# Designing a minibinder against the copper sensor CsoR, one edit at a time

The target is CsoR from Legionella, a transcriptional repressor that senses copper. The binder is a 92-residue helical minibinder. The structures here are modelled, and the verdicts on binding are computed too: no laboratory affinity measurement supports them, so whether any of these designs really binds is unknown.

Target sequence: MPDHSSHTKERSRINRAVGQLQGIKRMIEQEQYCVDILSQLRAVRNAIKSIELSVLETHIIECIADASCCQDESLRVERIHEIMELLKKYE

Starting design: SVEEEELKFDLVRNFLMLILLASKYAPDAEAQLKEIEEKRRLMESGDYEGVGRLAREVYERARKAAKSEEQREELDRVFEKIIRDVEALEKM

The starting design lays its first two helices against a mostly helical surface of the target. Helix 1 does most of the work. Its Phe9 meets the target's Lys49, Leu53 and Tyr90, while Leu16 and Leu20 reach a greasy patch that includes the target's Ile60, Ile80 and Met84. Arg13 forms a salt bridge with the target's Glu91. On helix 2, Leu33 and Ile36 cover the target's Ile61, and Lys39 and Arg40 both form salt bridges with its Glu57.

Each design below is compared with the parent sequence, meaning the best design so far.

## 1. p.Ile36Phe and p.Arg40Val

With p.Ile36Phe and p.Arg40Val installed on helix 2, the design is predicted to prove an inferior binder. Ile36 lies against the target's Glu57 and Ile61, and Phe36 keeps both neighbors. Arg40 has a salt bridge with the target's Glu57, whereas Val40 finds no lasting partner. The likely reason is that lost charge pairing, since valine carries no charge, but the edits came together and the larger Phe36 may share the blame. The parent sequence stays as it was.

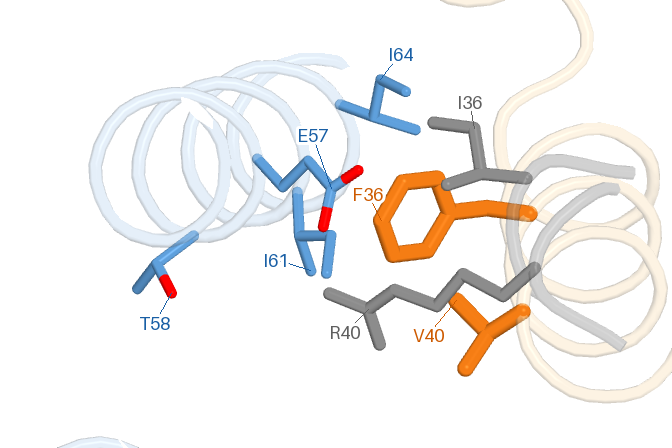
Close-up of p.Ile36Phe and p.Arg40Val, with the old side chains in gray, the new ones in orange and the target's Glu57, Thr58, Ile61 and Ile64 in blue. Each close-up shows one of several predicted models, with close polar atoms joined by dashes; only those that persist from model to model count as bonds in the text.

## 2. p.Leu16Pro and p.Arg40Gln

The computed annotation for this design is that p.Leu16Pro and p.Arg40Gln together make it bind the target much worse. Leu16, in helix 1, nestles against the target's Glu57 and Ile60; Pro16 only grazes them. On helix 2, Gln40 replaces a salt bridge to the target's Glu57 with a hydrogen bond. Proline tends to disrupt helices, which probably matters in the middle of helix 1, though the pair was not separated. Neither edit is carried forward.

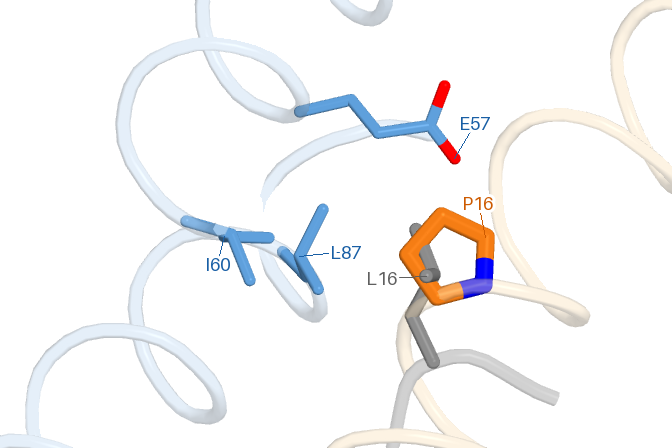
Close-up of p.Leu16Pro beside the target's Glu57, Ile60 and Leu87.

## 3. p.Leu21Ala and p.Glu74Asp

When p.Leu21Ala and p.Glu74Asp are applied, binding to the target is predicted to persist about unchanged. Leu21, on helix 1, leans on the target's Met84, and the much smaller Ala21 scarcely reaches it. Glu74, on helix 4, only brushes the same methionine, and Asp74 loses even that. These appear to be lightly loaded positions, perhaps because Leu20 also covers Met84. With no gain predicted, the parent sequence is kept.

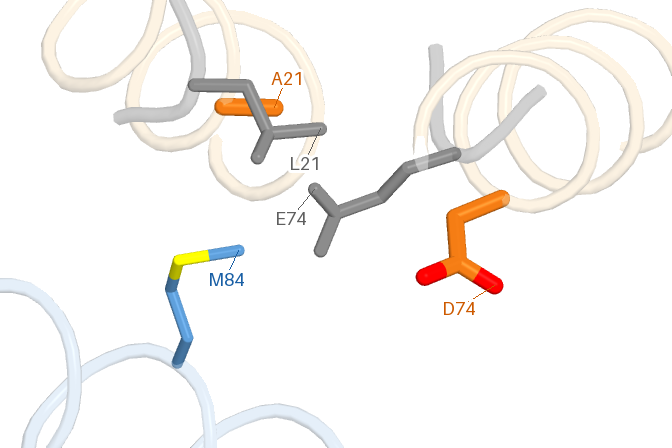
Close-up of p.Leu21Ala and p.Glu74Asp near the target's Met84.

## 4. p.Glu6Tyr and p.Leu33Phe

Where p.Glu6Tyr and p.Leu33Phe are made, the design's predicted affinity slips. Glu6, near the start of helix 1, grazes the target's Arg45 and Lys49; Tyr6 has no steady contact. On helix 2, Leu33 fills a pocket formed by the target's Ile61, Ile64 and Ala65, but Phe33 holds only Ile61. The flat aromatic ring probably suits this aliphatic pocket less well, although Tyr6 could also contribute. Both edits are dropped.

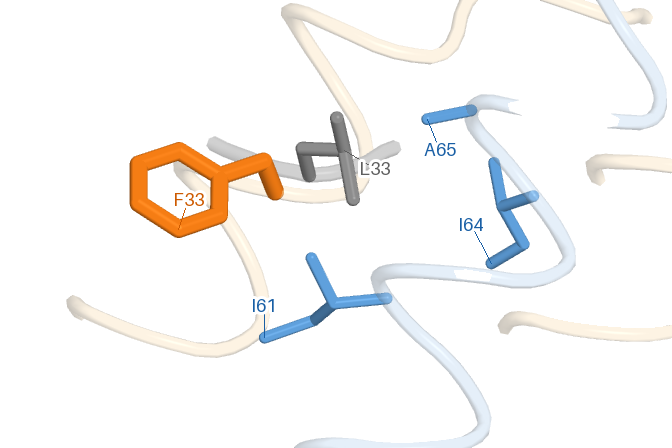
Close-up of p.Leu33Phe beside the target's Ile61, Ile64 and Ala65.

## 5. p.Ser23Ala and p.Arg40Asp

With p.Ser23Ala and p.Arg40Asp installed, the design is predicted to prove a superior binder. Residue 23 hydrogen-bonds to the target's Arg76 through its backbone, so the bond survives the change to alanine. Asp40 is more surprising: it gives up Arg40's salt bridge and puts a negative charge near the target's negative Glu57. Elsewhere, the binder's Glu6 gains a salt bridge with the target's Arg42, and Ala29 settles on Ile64. The contacts don't settle which edit helps. Both are carried into the new parent sequence.

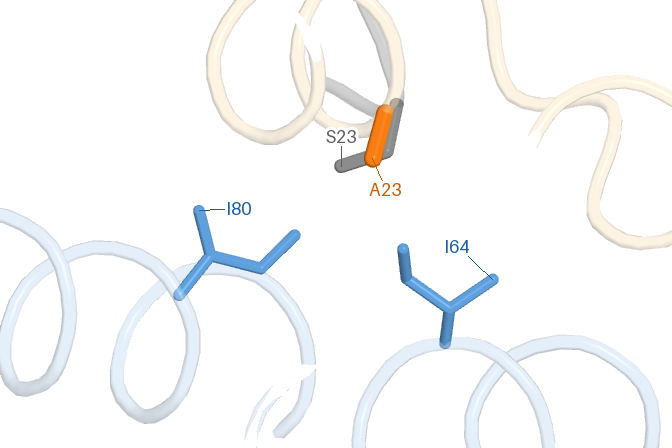
Close-up of p.Ser23Ala near the target's Ile64 and Ile80.

## 6. p.Phe9Met and p.Arg13Glu

The computed annotation for p.Phe9Met with p.Arg13Glu is that they make the design bind the target about as well as before. On helix 1, Phe9 touches the target's Lys49, Leu53 and Tyr90. Met9 gives up Tyr90 but reaches Asn46 and Ser50. Arg13 sits by the target's Leu87, Tyr90 and Glu91, and Glu13 brings a like charge close to Glu91. New contacts from Met9, and from the binder's Glu6 to Asn46, may offset that repulsion. The parent sequence stands.

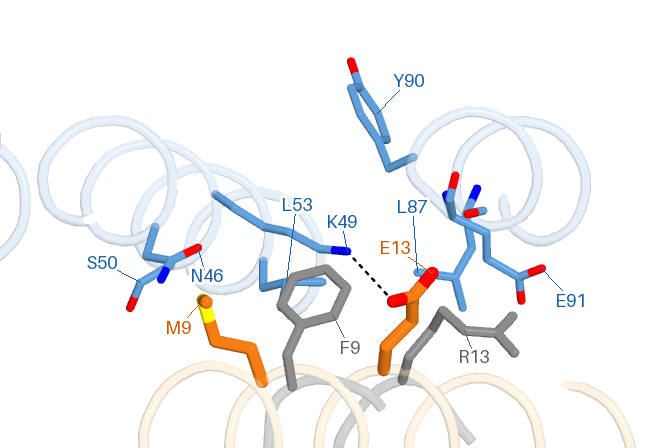
Close-up of p.Phe9Met and p.Arg13Glu among the target's Asn46, Lys49, Ser50, Leu53, Leu87, Tyr90 and Glu91.

## 7. p.Lys24Leu

When p.Lys24Leu is applied, binding to the target is predicted to strengthen. Lys24, toward the end of helix 1, merely skims the target's Arg76, Val77 and Ile80. Leu24 makes firm contact with Val77 and Ile80. This is a single edit, so the predicted gain belongs to it, and the probable reason is simple: an uncharged, greasy side chain suits two greasy neighbors better than a charged one. Leu24 joins the parent sequence.

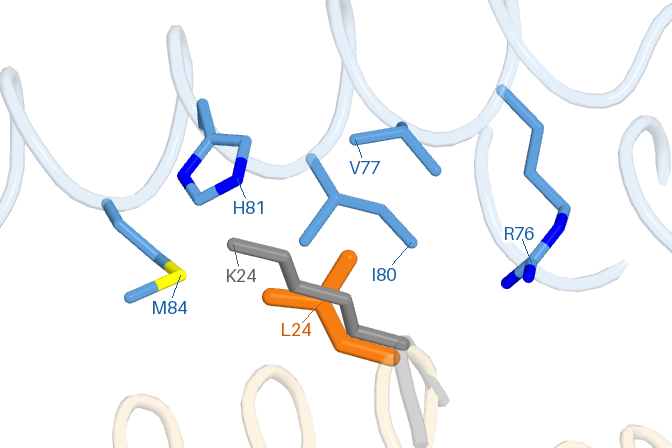
Close-up of p.Lys24Leu beside the target's Arg76, Val77, Ile80, His81 and Met84.

## 8. p.Arg13Met and p.Leu24Gln

Where p.Arg13Met and p.Leu24Gln are made, the design's predicted affinity falls sharply. Arg13 touches the target's Leu87 and Tyr90 and has a salt bridge with Glu91; Met13 keeps only Tyr90. Leu24 is pressed against the target's Val77 and Ile80, while Gln24 just skims that area. Swapping a greasy side chain for a polar one beside Val77 and Ile80 is a likely cost, and losing the salt bridge may be another. The two cannot be told apart here, and neither is kept.

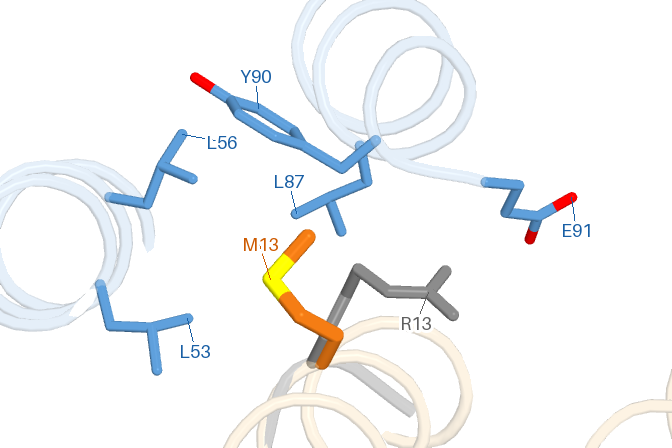
Close-up of p.Arg13Met near the target's Leu53, Leu56, Leu87, Tyr90 and Glu91.

## 9. p.Leu16Val and p.Leu21Phe

With p.Leu16Val and p.Leu21Phe installed on helix 1, the design is predicted to prove a far inferior binder. Leu16 touches the target's Leu53, Glu57 and Ile60. The shorter Val16 loses Leu53 and picks up Leu87. Phe21 still covers Met84, as Leu21 does. Around them, the binder's Met17 lets go of the target's Lys88 and Ile36 lets go of Glu57. These modest shifts don't fully explain so large a drop. The parent sequence is unchanged.

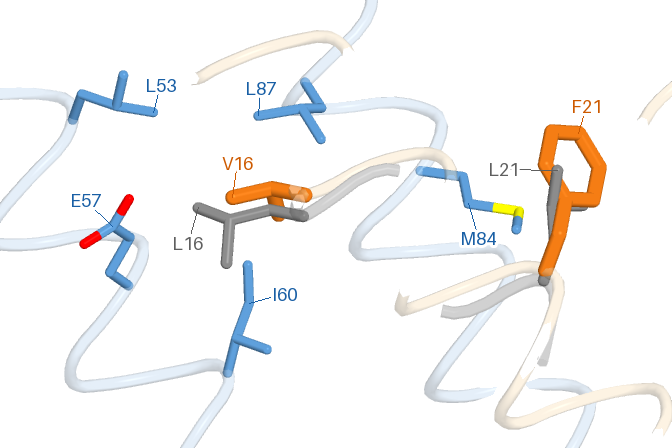
Close-up of p.Leu16Val and p.Leu21Phe beside the target's Leu53, Glu57, Ile60, Met84 and Leu87.

## 10. p.Ile36Ser

The computed annotation for p.Ile36Ser is that it makes the design bind the target worse. Ile36, on helix 2, rests on the target's Glu57 and Ile61. Ser36 forms a hydrogen bond with Glu57 but leaves Ile61 uncovered, and the neighboring Leu33 loses its contact with the target's Ala65. The edit stands alone, so the predicted loss is its own. A small polar side chain probably cannot replace the greasy contact. Ile36 stays.

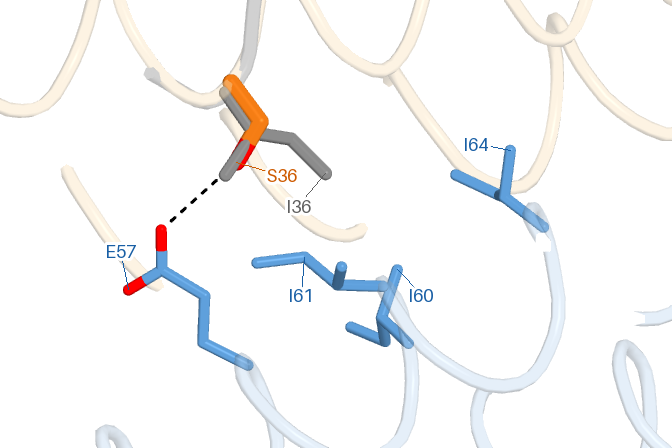
Close-up of p.Ile36Ser near the target's Glu57, Ile60, Ile61 and Ile64.

## 11. p.Glu6Met and p.Phe9Asn

When p.Glu6Met and p.Phe9Asn are applied, binding to the target is predicted to strengthen. Glu6 gives up its salt bridge with the target's Arg42, and Met6 only grazes Asn46. Phe9 leaves Lys49 and Tyr90, while Asn9 hydrogen-bonds to the backbone of the target's Asn46 and touches Ser50 and Leu53. The binder's Val2 also gains contact with Ala43 and a backbone hydrogen bond to Asn46. Asn9's polar side chain plausibly suits this more polar stretch, though the pair is not yet separated. Both edits enter the parent sequence.

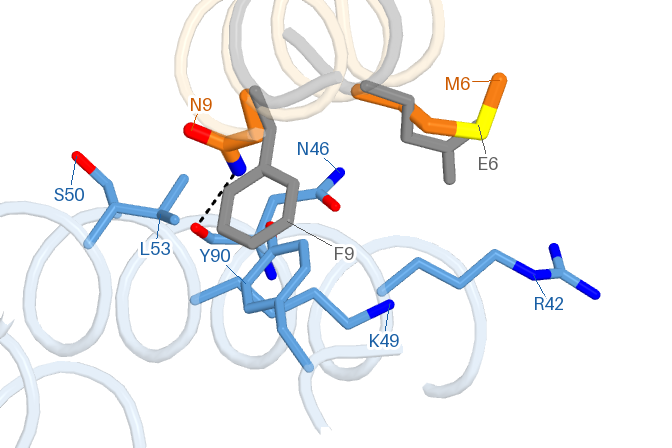
Close-up of p.Glu6Met and p.Phe9Asn among the target's Arg42, Asn46, Lys49, Ser50, Leu53 and Tyr90.

## 12. p.Gln32Leu

Where p.Gln32Leu is made, the design's predicted affinity is about preserved. Gln32, on helix 2, lies against the target's Ile64, and Leu32 does the same. Its greasier character brings no additional target contact, which fits the flat result. The parent sequence keeps Gln32.

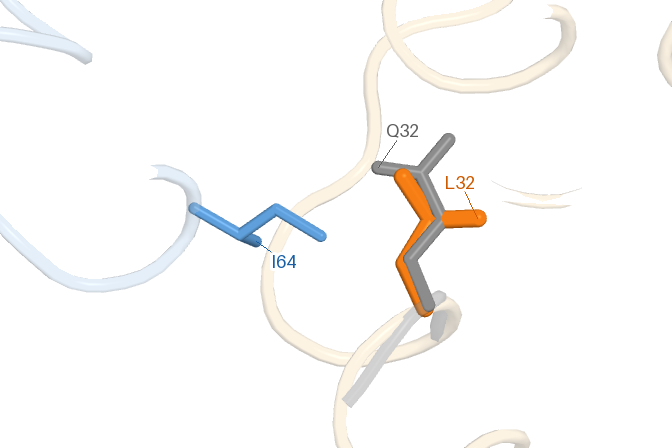
Close-up of p.Gln32Leu beside the target's Ile64.

## 13. p.Ile36Tyr

With p.Ile36Tyr installed, the design is predicted to prove an inferior binder. Tyr36 retains Ile36's contacts with the target's Glu57 and Ile61 and even adds a hydrogen bond to Glu57. On paper nothing is lost, so the contacts don't explain the result; the bulk of the aromatic side chain is one possible cause. Ile36 remains in the parent sequence.

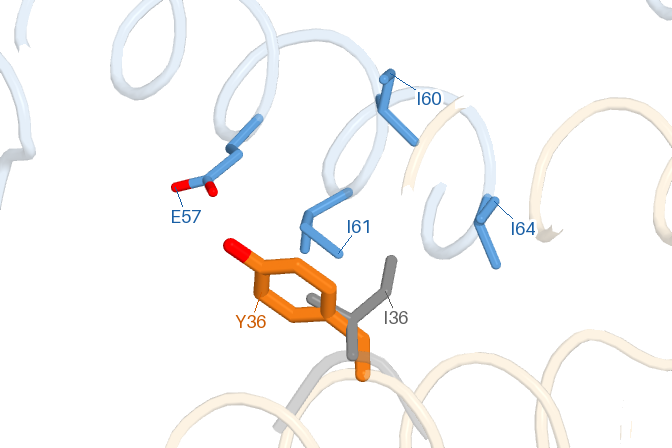
Close-up of p.Ile36Tyr near the target's Glu57, Ile60, Ile61 and Ile64.

## 14. p.Asn9Phe

The computed annotation for p.Asn9Phe, which restores the original residue at this position, is that it makes the design bind the target worse. Phe9 regains the target's Lys49 and Tyr90 and keeps Ser50 and Leu53, but the hydrogen bond to Asn46's backbone goes. So do Val2's contacts with the target's Ala43 and Asn46. Arg13 recovers its salt bridge with Glu91, apparently without making up the difference. With only this residue changed, Asn9 is favored over Phe9 when Met6 is present. Asn9 stays.

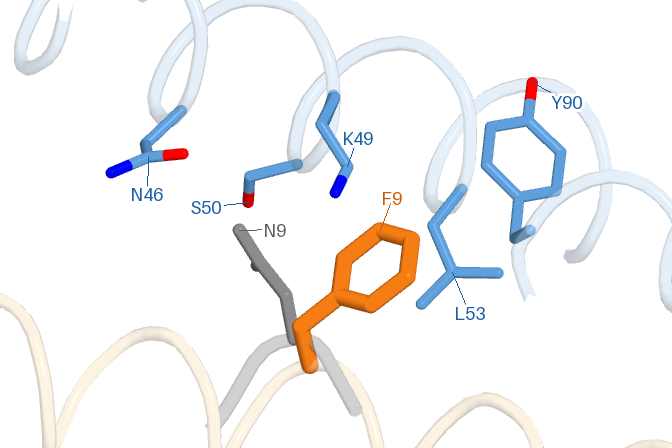
Close-up of p.Asn9Phe among the target's Asn46, Lys49, Ser50, Leu53 and Tyr90.

## 15. p.Arg13Lys and p.Ala29Pro

When p.Arg13Lys and p.Ala29Pro are applied, binding to the target is predicted to persist about unchanged. Arg13 touches the target's Leu53, Leu87 and Tyr90 and hydrogen-bonds to Leu87's backbone. Lys13 keeps the three neighbors but not the bond. On helix 2, Ala29 rests on the target's Ile64, while Pro29 moves to Ser68. Lysine keeps arginine's positive charge and much of its length, which may be why little changes. Neither edit is adopted.

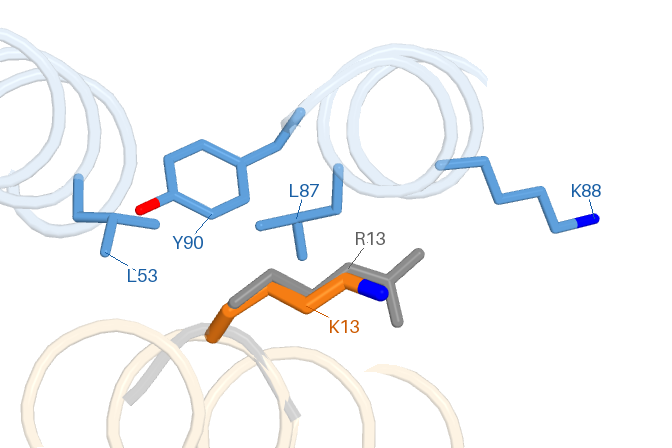
Close-up of p.Arg13Lys beside the target's Leu53, Leu87, Lys88 and Tyr90.

## 16. p.Glu5Phe and p.Leu16Ile

Where p.Glu5Phe and p.Leu16Ile are made, the design's predicted affinity slips. Glu5 hardly meets the target's Asn46, while Phe5 covers Asn46, Ala47 and Ser50. That gain comes as Val2 loses its contacts with Ala43 and Asn46. Leu16 touches the target's Glu57, Ile60 and Leu87, but Ile16 keeps only Leu87. Ile16 is as greasy as leucine but differently branched, so shape may matter here; the paired edit leaves that open. The parent sequence is retained.

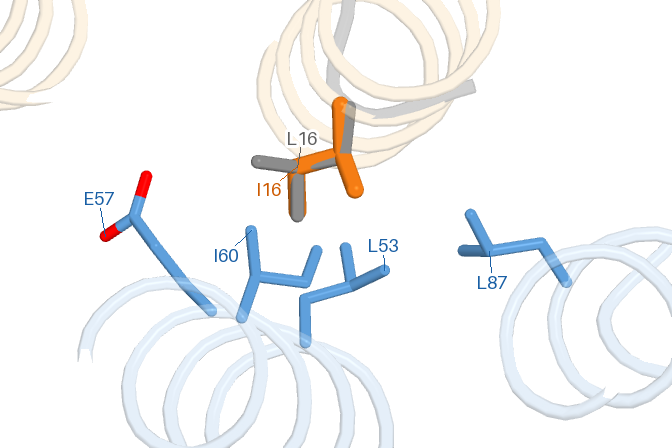
Close-up of p.Leu16Ile near the target's Leu53, Glu57, Ile60 and Leu87.

## 17. p.Leu24Phe and p.Leu33Tyr

With p.Leu24Phe and p.Leu33Tyr installed, the design is predicted to prove an inferior binder. Leu24 touches the target's Val77, Ile80 and Met84, and Phe24 loses Met84. Leu33 covers the target's Ile61, Ile64 and Ala65, and Tyr33 keeps only Ile61. Bulky aromatic rings seem to cover these aliphatic patches less completely, though the two edits cannot be weighed separately. Both leucines stay.

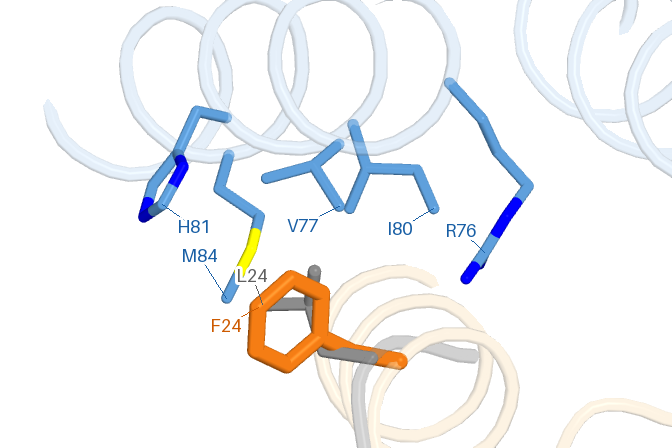
Close-up of p.Leu24Phe beside the target's Arg76, Val77, Ile80, His81 and Met84.

## The final design

The best design overall is the parent sequence left standing after these comparisons. It carries p.Glu6Met, p.Phe9Asn, p.Ser23Ala, p.Lys24Leu and p.Arg40Asp, and is predicted to bind far better than the starting design.

Final design: SVEEEMLKNDLVRNFLMLILLAALYAPDAEAQLKEIEEKDRLMESGDYEGVGRLAREVYERARKAAKSEEQREELDRVFEKIIRDVEALEKM

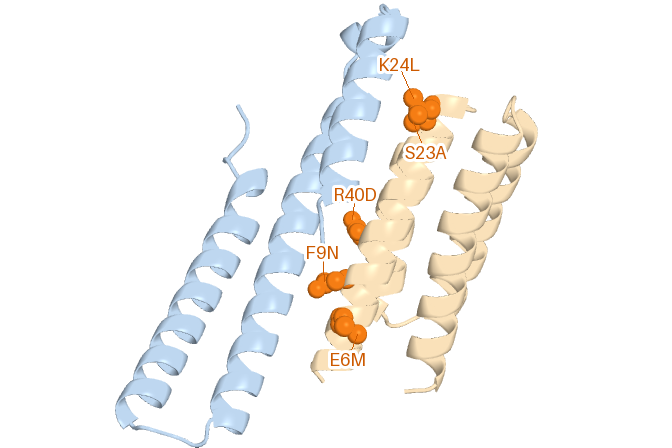
The whole final complex, with the target in pale blue, the binder in pale orange and the side chains that differ from the start shown as orange spheres.

## What this target wants from a binder

The predictions favor a greasy stripe along helix 1 and a smaller one on helix 2. At position 24, leucine is clearly preferred to lysine against the target's Val77 and Ile80; glutamine and phenylalanine also fared worse, each alongside another edit. Leucine is the safest choice at 16, where proline, valine and isoleucine all came with losses, and at 33, where phenylalanine and tyrosine did, though always in pairs. At 36, isoleucine is better supported: serine and tyrosine each lost on their own.

Near the target's Asn46, the predictions favor a polar side chain at position 9, with asparagine beating phenylalanine in a direct swap. Position 13 is more tolerant: lysine and glutamate held level in paired designs, so a salt bridge to Glu91 does not look essential. Position 32 accepts glutamine or leucine equally.

Position 40 remains a puzzle. Aspartate arrived with a gain despite sitting near the target's Glu57, but together with p.Ser23Ala, so it supports no general rule about charge. What the predictions advise against is polar side chains at 24 and 36, proline within helix 1, and aromatic rings where leucine or isoleucine already fits.